# Side-chain swaps in a nanobody against a bacterial RelE/StbE toxin

Target, a RelE/StbE family mRNA interferase from a type II toxin-antitoxin system: MFTLVVPDQFLKTANKFFNRHPDLISQLIKIIEILINDPLHPSLQLHSLKGKFKGLSAIRLAYKYRITIIMQIEKKEITLIDIGSHNNIYR

Starting nanobody: DVQLQESGGGLVQAGGSLRLSCAASGSISNFAFMGWWRQAPGKEREFVARILGGGNIRLADSVKGRFTISIDSAENTLALQMNRLKPEDTAVYYCFALASGFYWGQGTQVTVSS

The site was a largely helical face of the toxin, with a hydrophobic patch (F18, I25, L28, I29, I32) bordered by polar residues (N15, N19, D23, S26, E33) and by L4, V6 and L11. The nanobody covered it with its CDR loops and with framework residues such as W37 and W104. Numbering is sequential along each chain. Nothing was assayed: all structures and effects on binding were predicted by a model.

1. The first design was L52→R/S100→I. In CDR2, L52 had packed against target F18 and N19, while S100 in CDR3 only grazed target L4 and V6. The pair was predicted to weaken binding greatly. No reliable pose emerged. A charge beside target F18 may have been unfavorable, but the swaps were not tested separately.

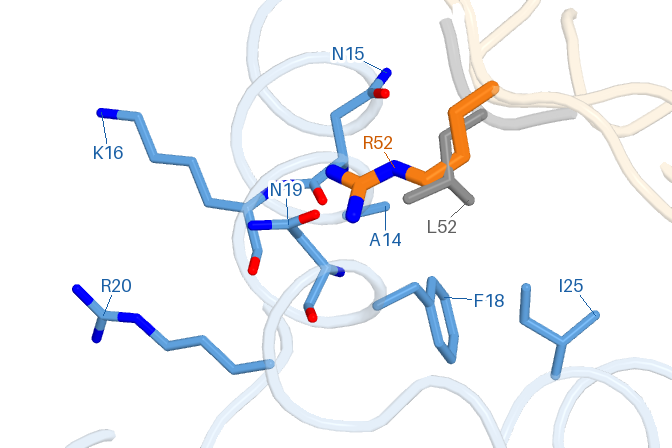
L52→R laid onto the earlier pose near target N15, F18 and N19, with the old side chain gray, the new one orange and target residues blue. The close-ups each come from a single predicted structure, whose polar contacts are dashed; only those that persist from model to model count as bonds in the text.

2. A32→D/G54→L changed a CDR1 alanine that lay against target L11 and hydrogen-bonded through its backbone to target N15, and a CDR2 glycine that brushed the same asparagine. The modelled interaction got much weaker. The complex could not be placed with confidence, perhaps because a carboxylate now faced a leucine, or because the new leucine met a polar surface.

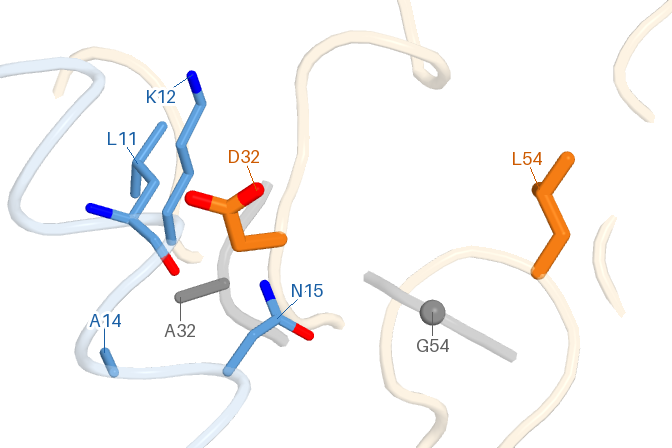
A32→D/G54→L laid onto the earlier pose near target L11, A14 and N15.

3. S100→F/G101→R enlarged neighboring CDR3 residues, both in marginal contact with target V6. This design was expected to be a far weaker binder. Its pose was uncertain; the loop may have lacked room for the added bulk or needed the glycine's flexibility.

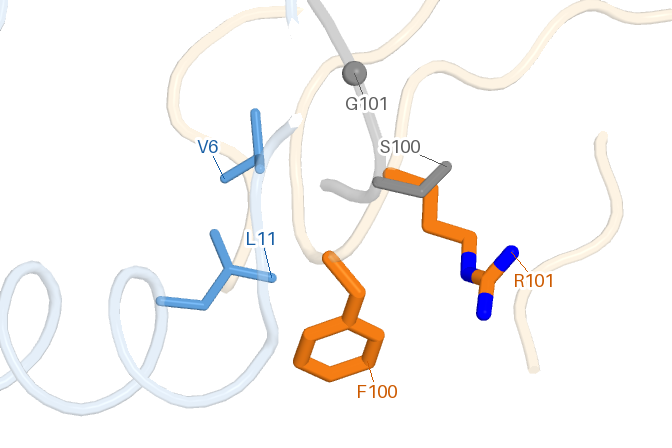
S100→F/G101→R with target V6 and L11.

4. A99→G removed a CDR3 methyl group at the fringe of target V6 and L11. It underperformed in silico. The glycine made the same faint contacts, but binder F102 lost its packing on target L4, possibly because the loop had loosened.

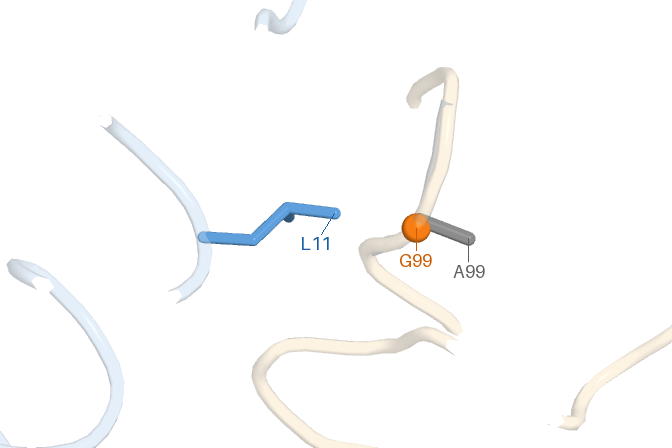
A99→G beside target L11.

5. F33→Y/G53→M altered the CDR1 ring seated on target F18, I25, L28 and I29, along with a CDR2 glycine just within reach of target N15. The swaps were expected to reduce affinity sharply. No dependable pose was found. Burying a hydroxyl in the hydrophobic patch could have been costly, as could crowding by the methionine.

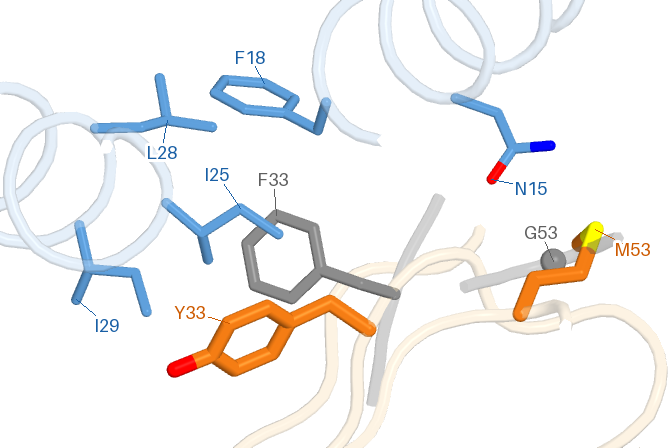
F33→Y/G53→M with target N15, F18, I25, L28 and I29.

6. N30→D replaced a CDR1 amide that hydrogen-bonded to target D8. The modelled interaction got weaker. The bond disappeared, leaving only a glancing contact with target L11. Aspartate lacks the amide's hydrogen-bond donor and was probably repelled by target D8.

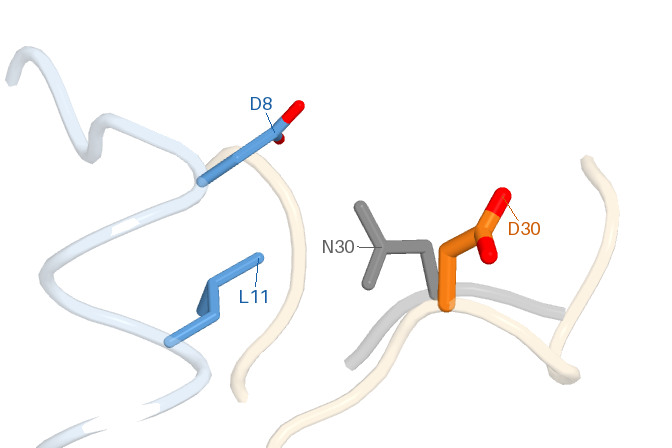
N30→D with target D8 and L11.

7. G54→D added a carboxylate where the CDR2 glycine had scarcely reached target N15. It was predicted to strengthen binding and became the running best. D54 formed a backbone hydrogen bond to target N15 and a further hydrogen bond to target N19. A short hydrogen-bond acceptor appeared well matched to these amides.

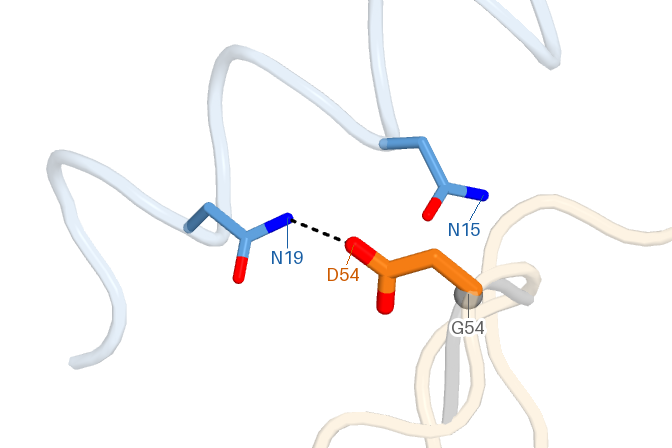
G54→D with target N15 and N19.

8. S100→N, made on the G54→D design, changed a serine whose backbone now hydrogen-bonded to that of target V6. Predicted binding was essentially unchanged, and the swap was not kept. N100 only skimmed target L4 and V6, suggesting that the backbone bond was not decisive.

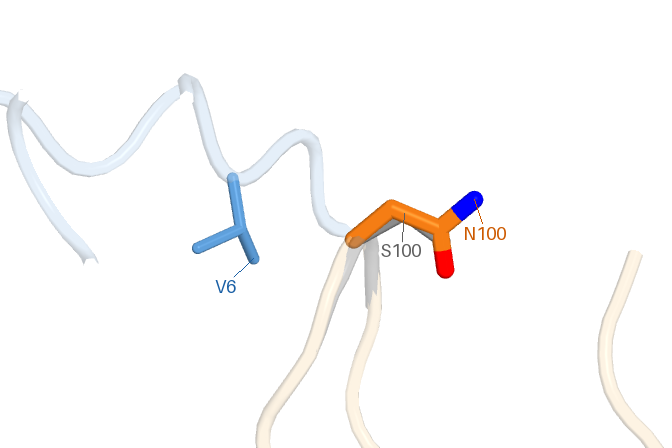
S100→N beside target V6.

9. F102→Y added a hydroxyl to the CDR3 ring resting on target L4, I29, I32 and E33. It performed about equally in silico, so the running best stood. Y102 packed on target I32, E33 and I36 and hydrogen-bonded to target E33. These gains may have just offset the loss of target L4 and I29.

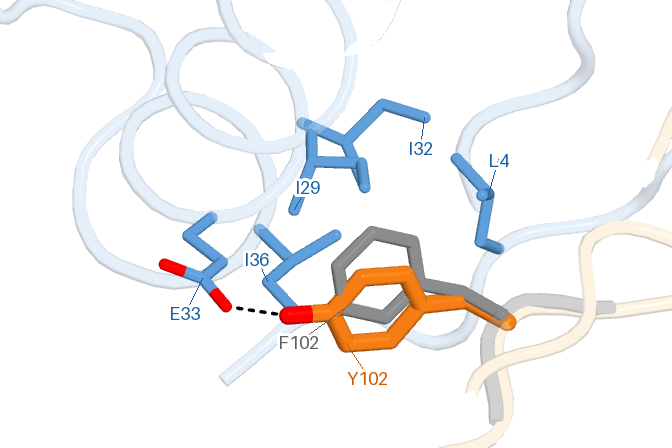
F102→Y with target L4, I29, I32, E33 and I36.

10. A32→V enlarged the CDR1 side chain lying against target L11. The design was expected to be a much weaker binder. V32 reached target A14 and F18 as well, but binder F33 lost its contact with target F18. The branched side chain may have wedged the loop out of position despite touching more of the target.

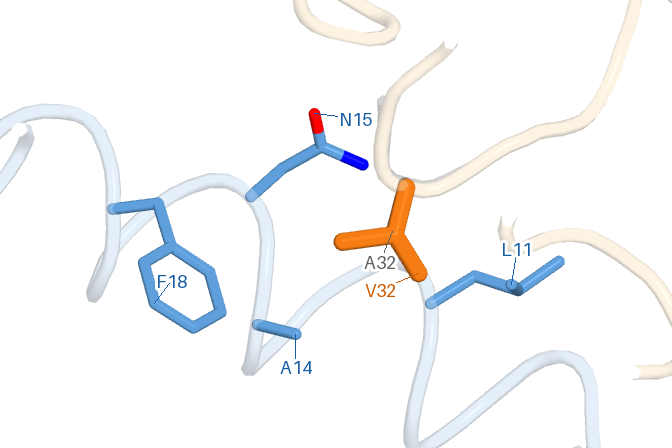
A32→V with target L11, A14, N15 and F18.

11. A32→V/S100→N combined swaps at the alanine on target L11 and the serine backbone-bonded to target V6. The pair underperformed the running best in silico. N100 kept the backbone bond, while V32 again took the place of binder F33 on target F18, pointing to the same crowding. The contacts did not clearly explain why the predicted loss was milder than with valine alone.

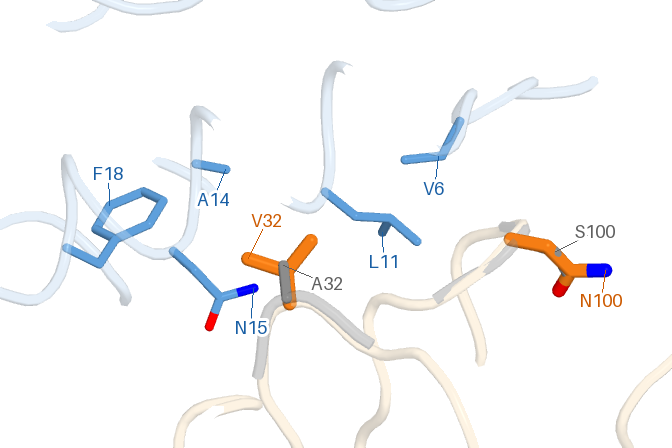
A32→V/S100→N with target V6, L11, A14, N15 and F18.

12. A99→Y put an aromatic ring at the CDR3 position that lightly touched target V6 and L11. It was expected to reduce affinity. The tyrosine gained no contacts, leaving the cause unclear. Since glycine had also fared worse, alanine may simply have suited the loop's shape.

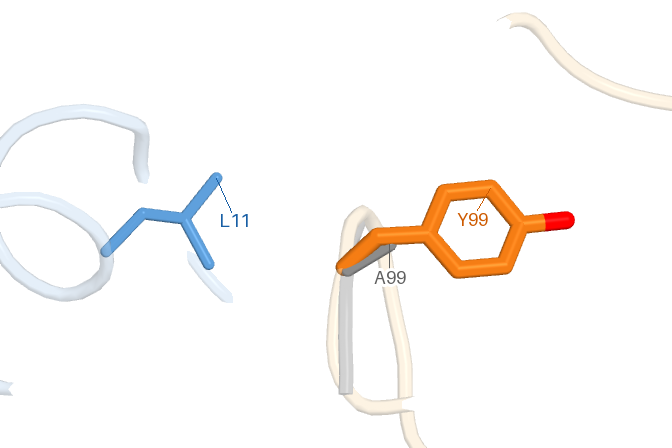
A99→Y beside target L11.

13. A32→V/R58→Y changed the alanine on target L11 and a CDR2 arginine packed against target P22. The modelled interaction got far weaker. V32 touched target L11 and A14, binder F33 again left target F18, and Y58 made no lasting contact, although binder N56 gained packing on target N19. Valine alone had produced a large predicted loss, so the tyrosine's share was uncertain.

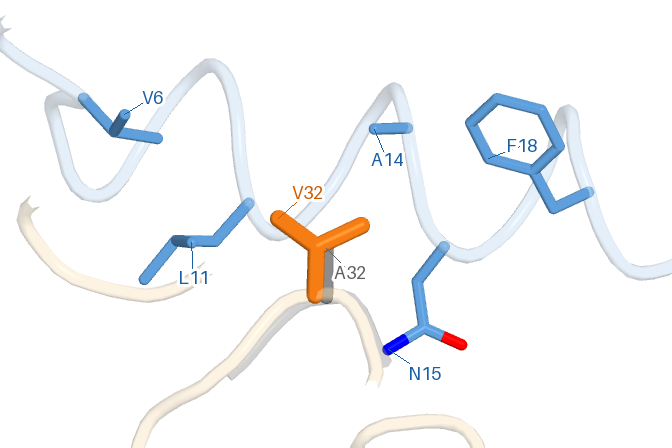
A32→V with target V6, L11, A14, N15 and F18.

14. G53→S/F102→P replaced a glycine, by now backbone-bonded to target N15, and the ring on target L4, I29, I32 and E33. The pair was expected to enhance affinity and became the running best, with D54 retained. S53 hydrogen-bonded to target N15, and P102 packed on target I32, E33 and I36. Binder F47 gained contact with target I25, binder L52 with target N15, and binder R50 bonded to the backbone of target F18. Meanwhile, binder N30, A32 and F33 let go of target D8, L11 and F18, respectively. The nanobody seemed to have shifted its grip from CDR1 toward CDR2, though neither swap could be credited alone.

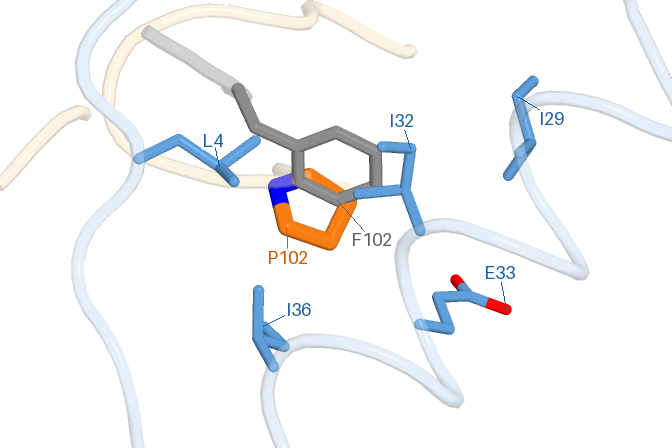
F102→P with target L4, I29, I32, E33 and I36.

15. A32→N/L98→R altered residues now at the margin of the interface, the alanine near target V6 and L11 and the CDR3 leucine near target L4, L28 and I32. The pair was predicted to weaken binding severely. No trustworthy pose was obtained. Both swaps put larger, polar groups into hydrophobic surroundings, where shedding water would probably have gone uncompensated.

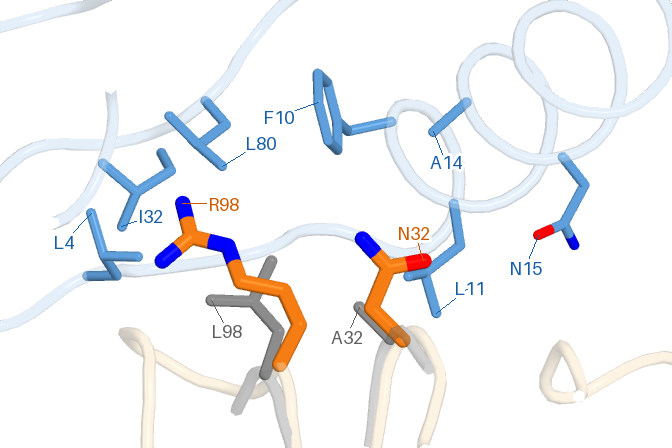
A32→N/L98→R laid onto the earlier pose near target L4, L11, N15 and I32.

16. P102→L exchanged the proline that sat against target I32, E33 and I36. It underperformed in silico by a wide margin. L102 kept only target I32, and binder R50, L52 and D54 lost contacts with target F18 or N15. Earlier contacts returned between binder N30, A32 and R45 and target D8, L11 and E33, respectively. A ring, whether proline or aromatic, may have fitted this stretch of helix better than a flexible, branched chain.

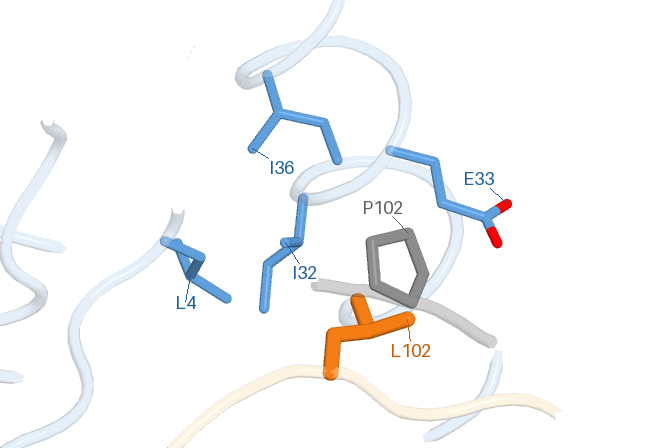
P102→L with target L4, I32, E33 and I36.

17. N56→Y enlarged a CDR2 residue packed against target N19. The design was expected to be a far weaker binder. Y56 still touched target N19, but binder L52 and D54 came away from target N15, and binder F47 from target I25. The same earlier contacts returned as in design 16, suggesting that the bulky ring had pushed CDR2 out of its closer fit.

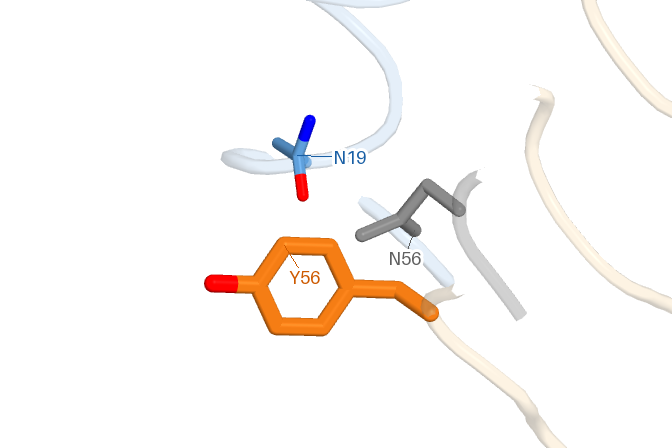
N56→Y beside target N19.

The best overall was design 14, carrying G53→S/G54→D/F102→P. It had a confidently modelled interface and was expected to be a far stronger binder than the starting nanobody.

Final sequence: DVQLQESGGGLVQAGGSLRLSCAASGSISNFAFMGWWRQAPGKEREFVARILSDGNIRLADSVKGRFTISIDSAENTLALQMNRLKPEDTAVYYCFALASGPYWGQGTQVTVSS

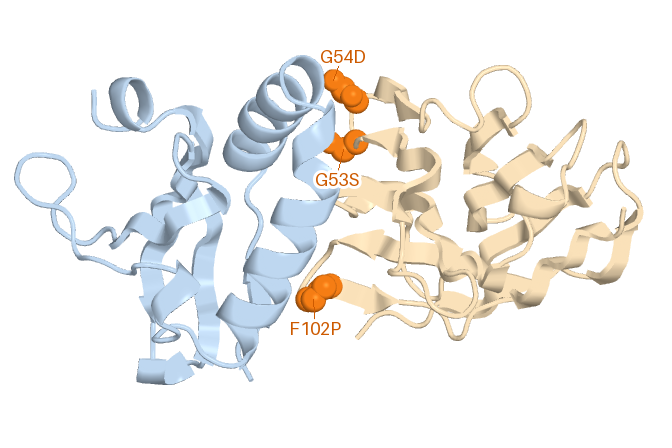
The whole final complex, with the target pale blue, the binder pale orange and side chains that differ from the start as orange spheres.

Overall, the predictions favored a hydrophobic center with a compact polar rim. Binder F33, W37, F47 and F96 covered the patch around target I25, L28 and I29, while binder W37 and W104 hydrogen-bonded to target S26 and E33. Binder L52 and R50 engaged target F18, and binder R58 formed a salt bridge with target D23. Target N15 and N19 were best met by short polar residues at binder positions 53, 54 and 56. Against target I32, E33 and I36, the favored residue at binder position 102 was proline, tested together with S53. The predictions disfavored leucine at 102, tyrosine at 56, valine at 32, glycine or tyrosine at 99, and an acid at 30 facing target D8. Adding charge or polarity beside the hydrophobic patch, or bulk at 100 and 101, also fared poorly, although that evidence came only from paired swaps.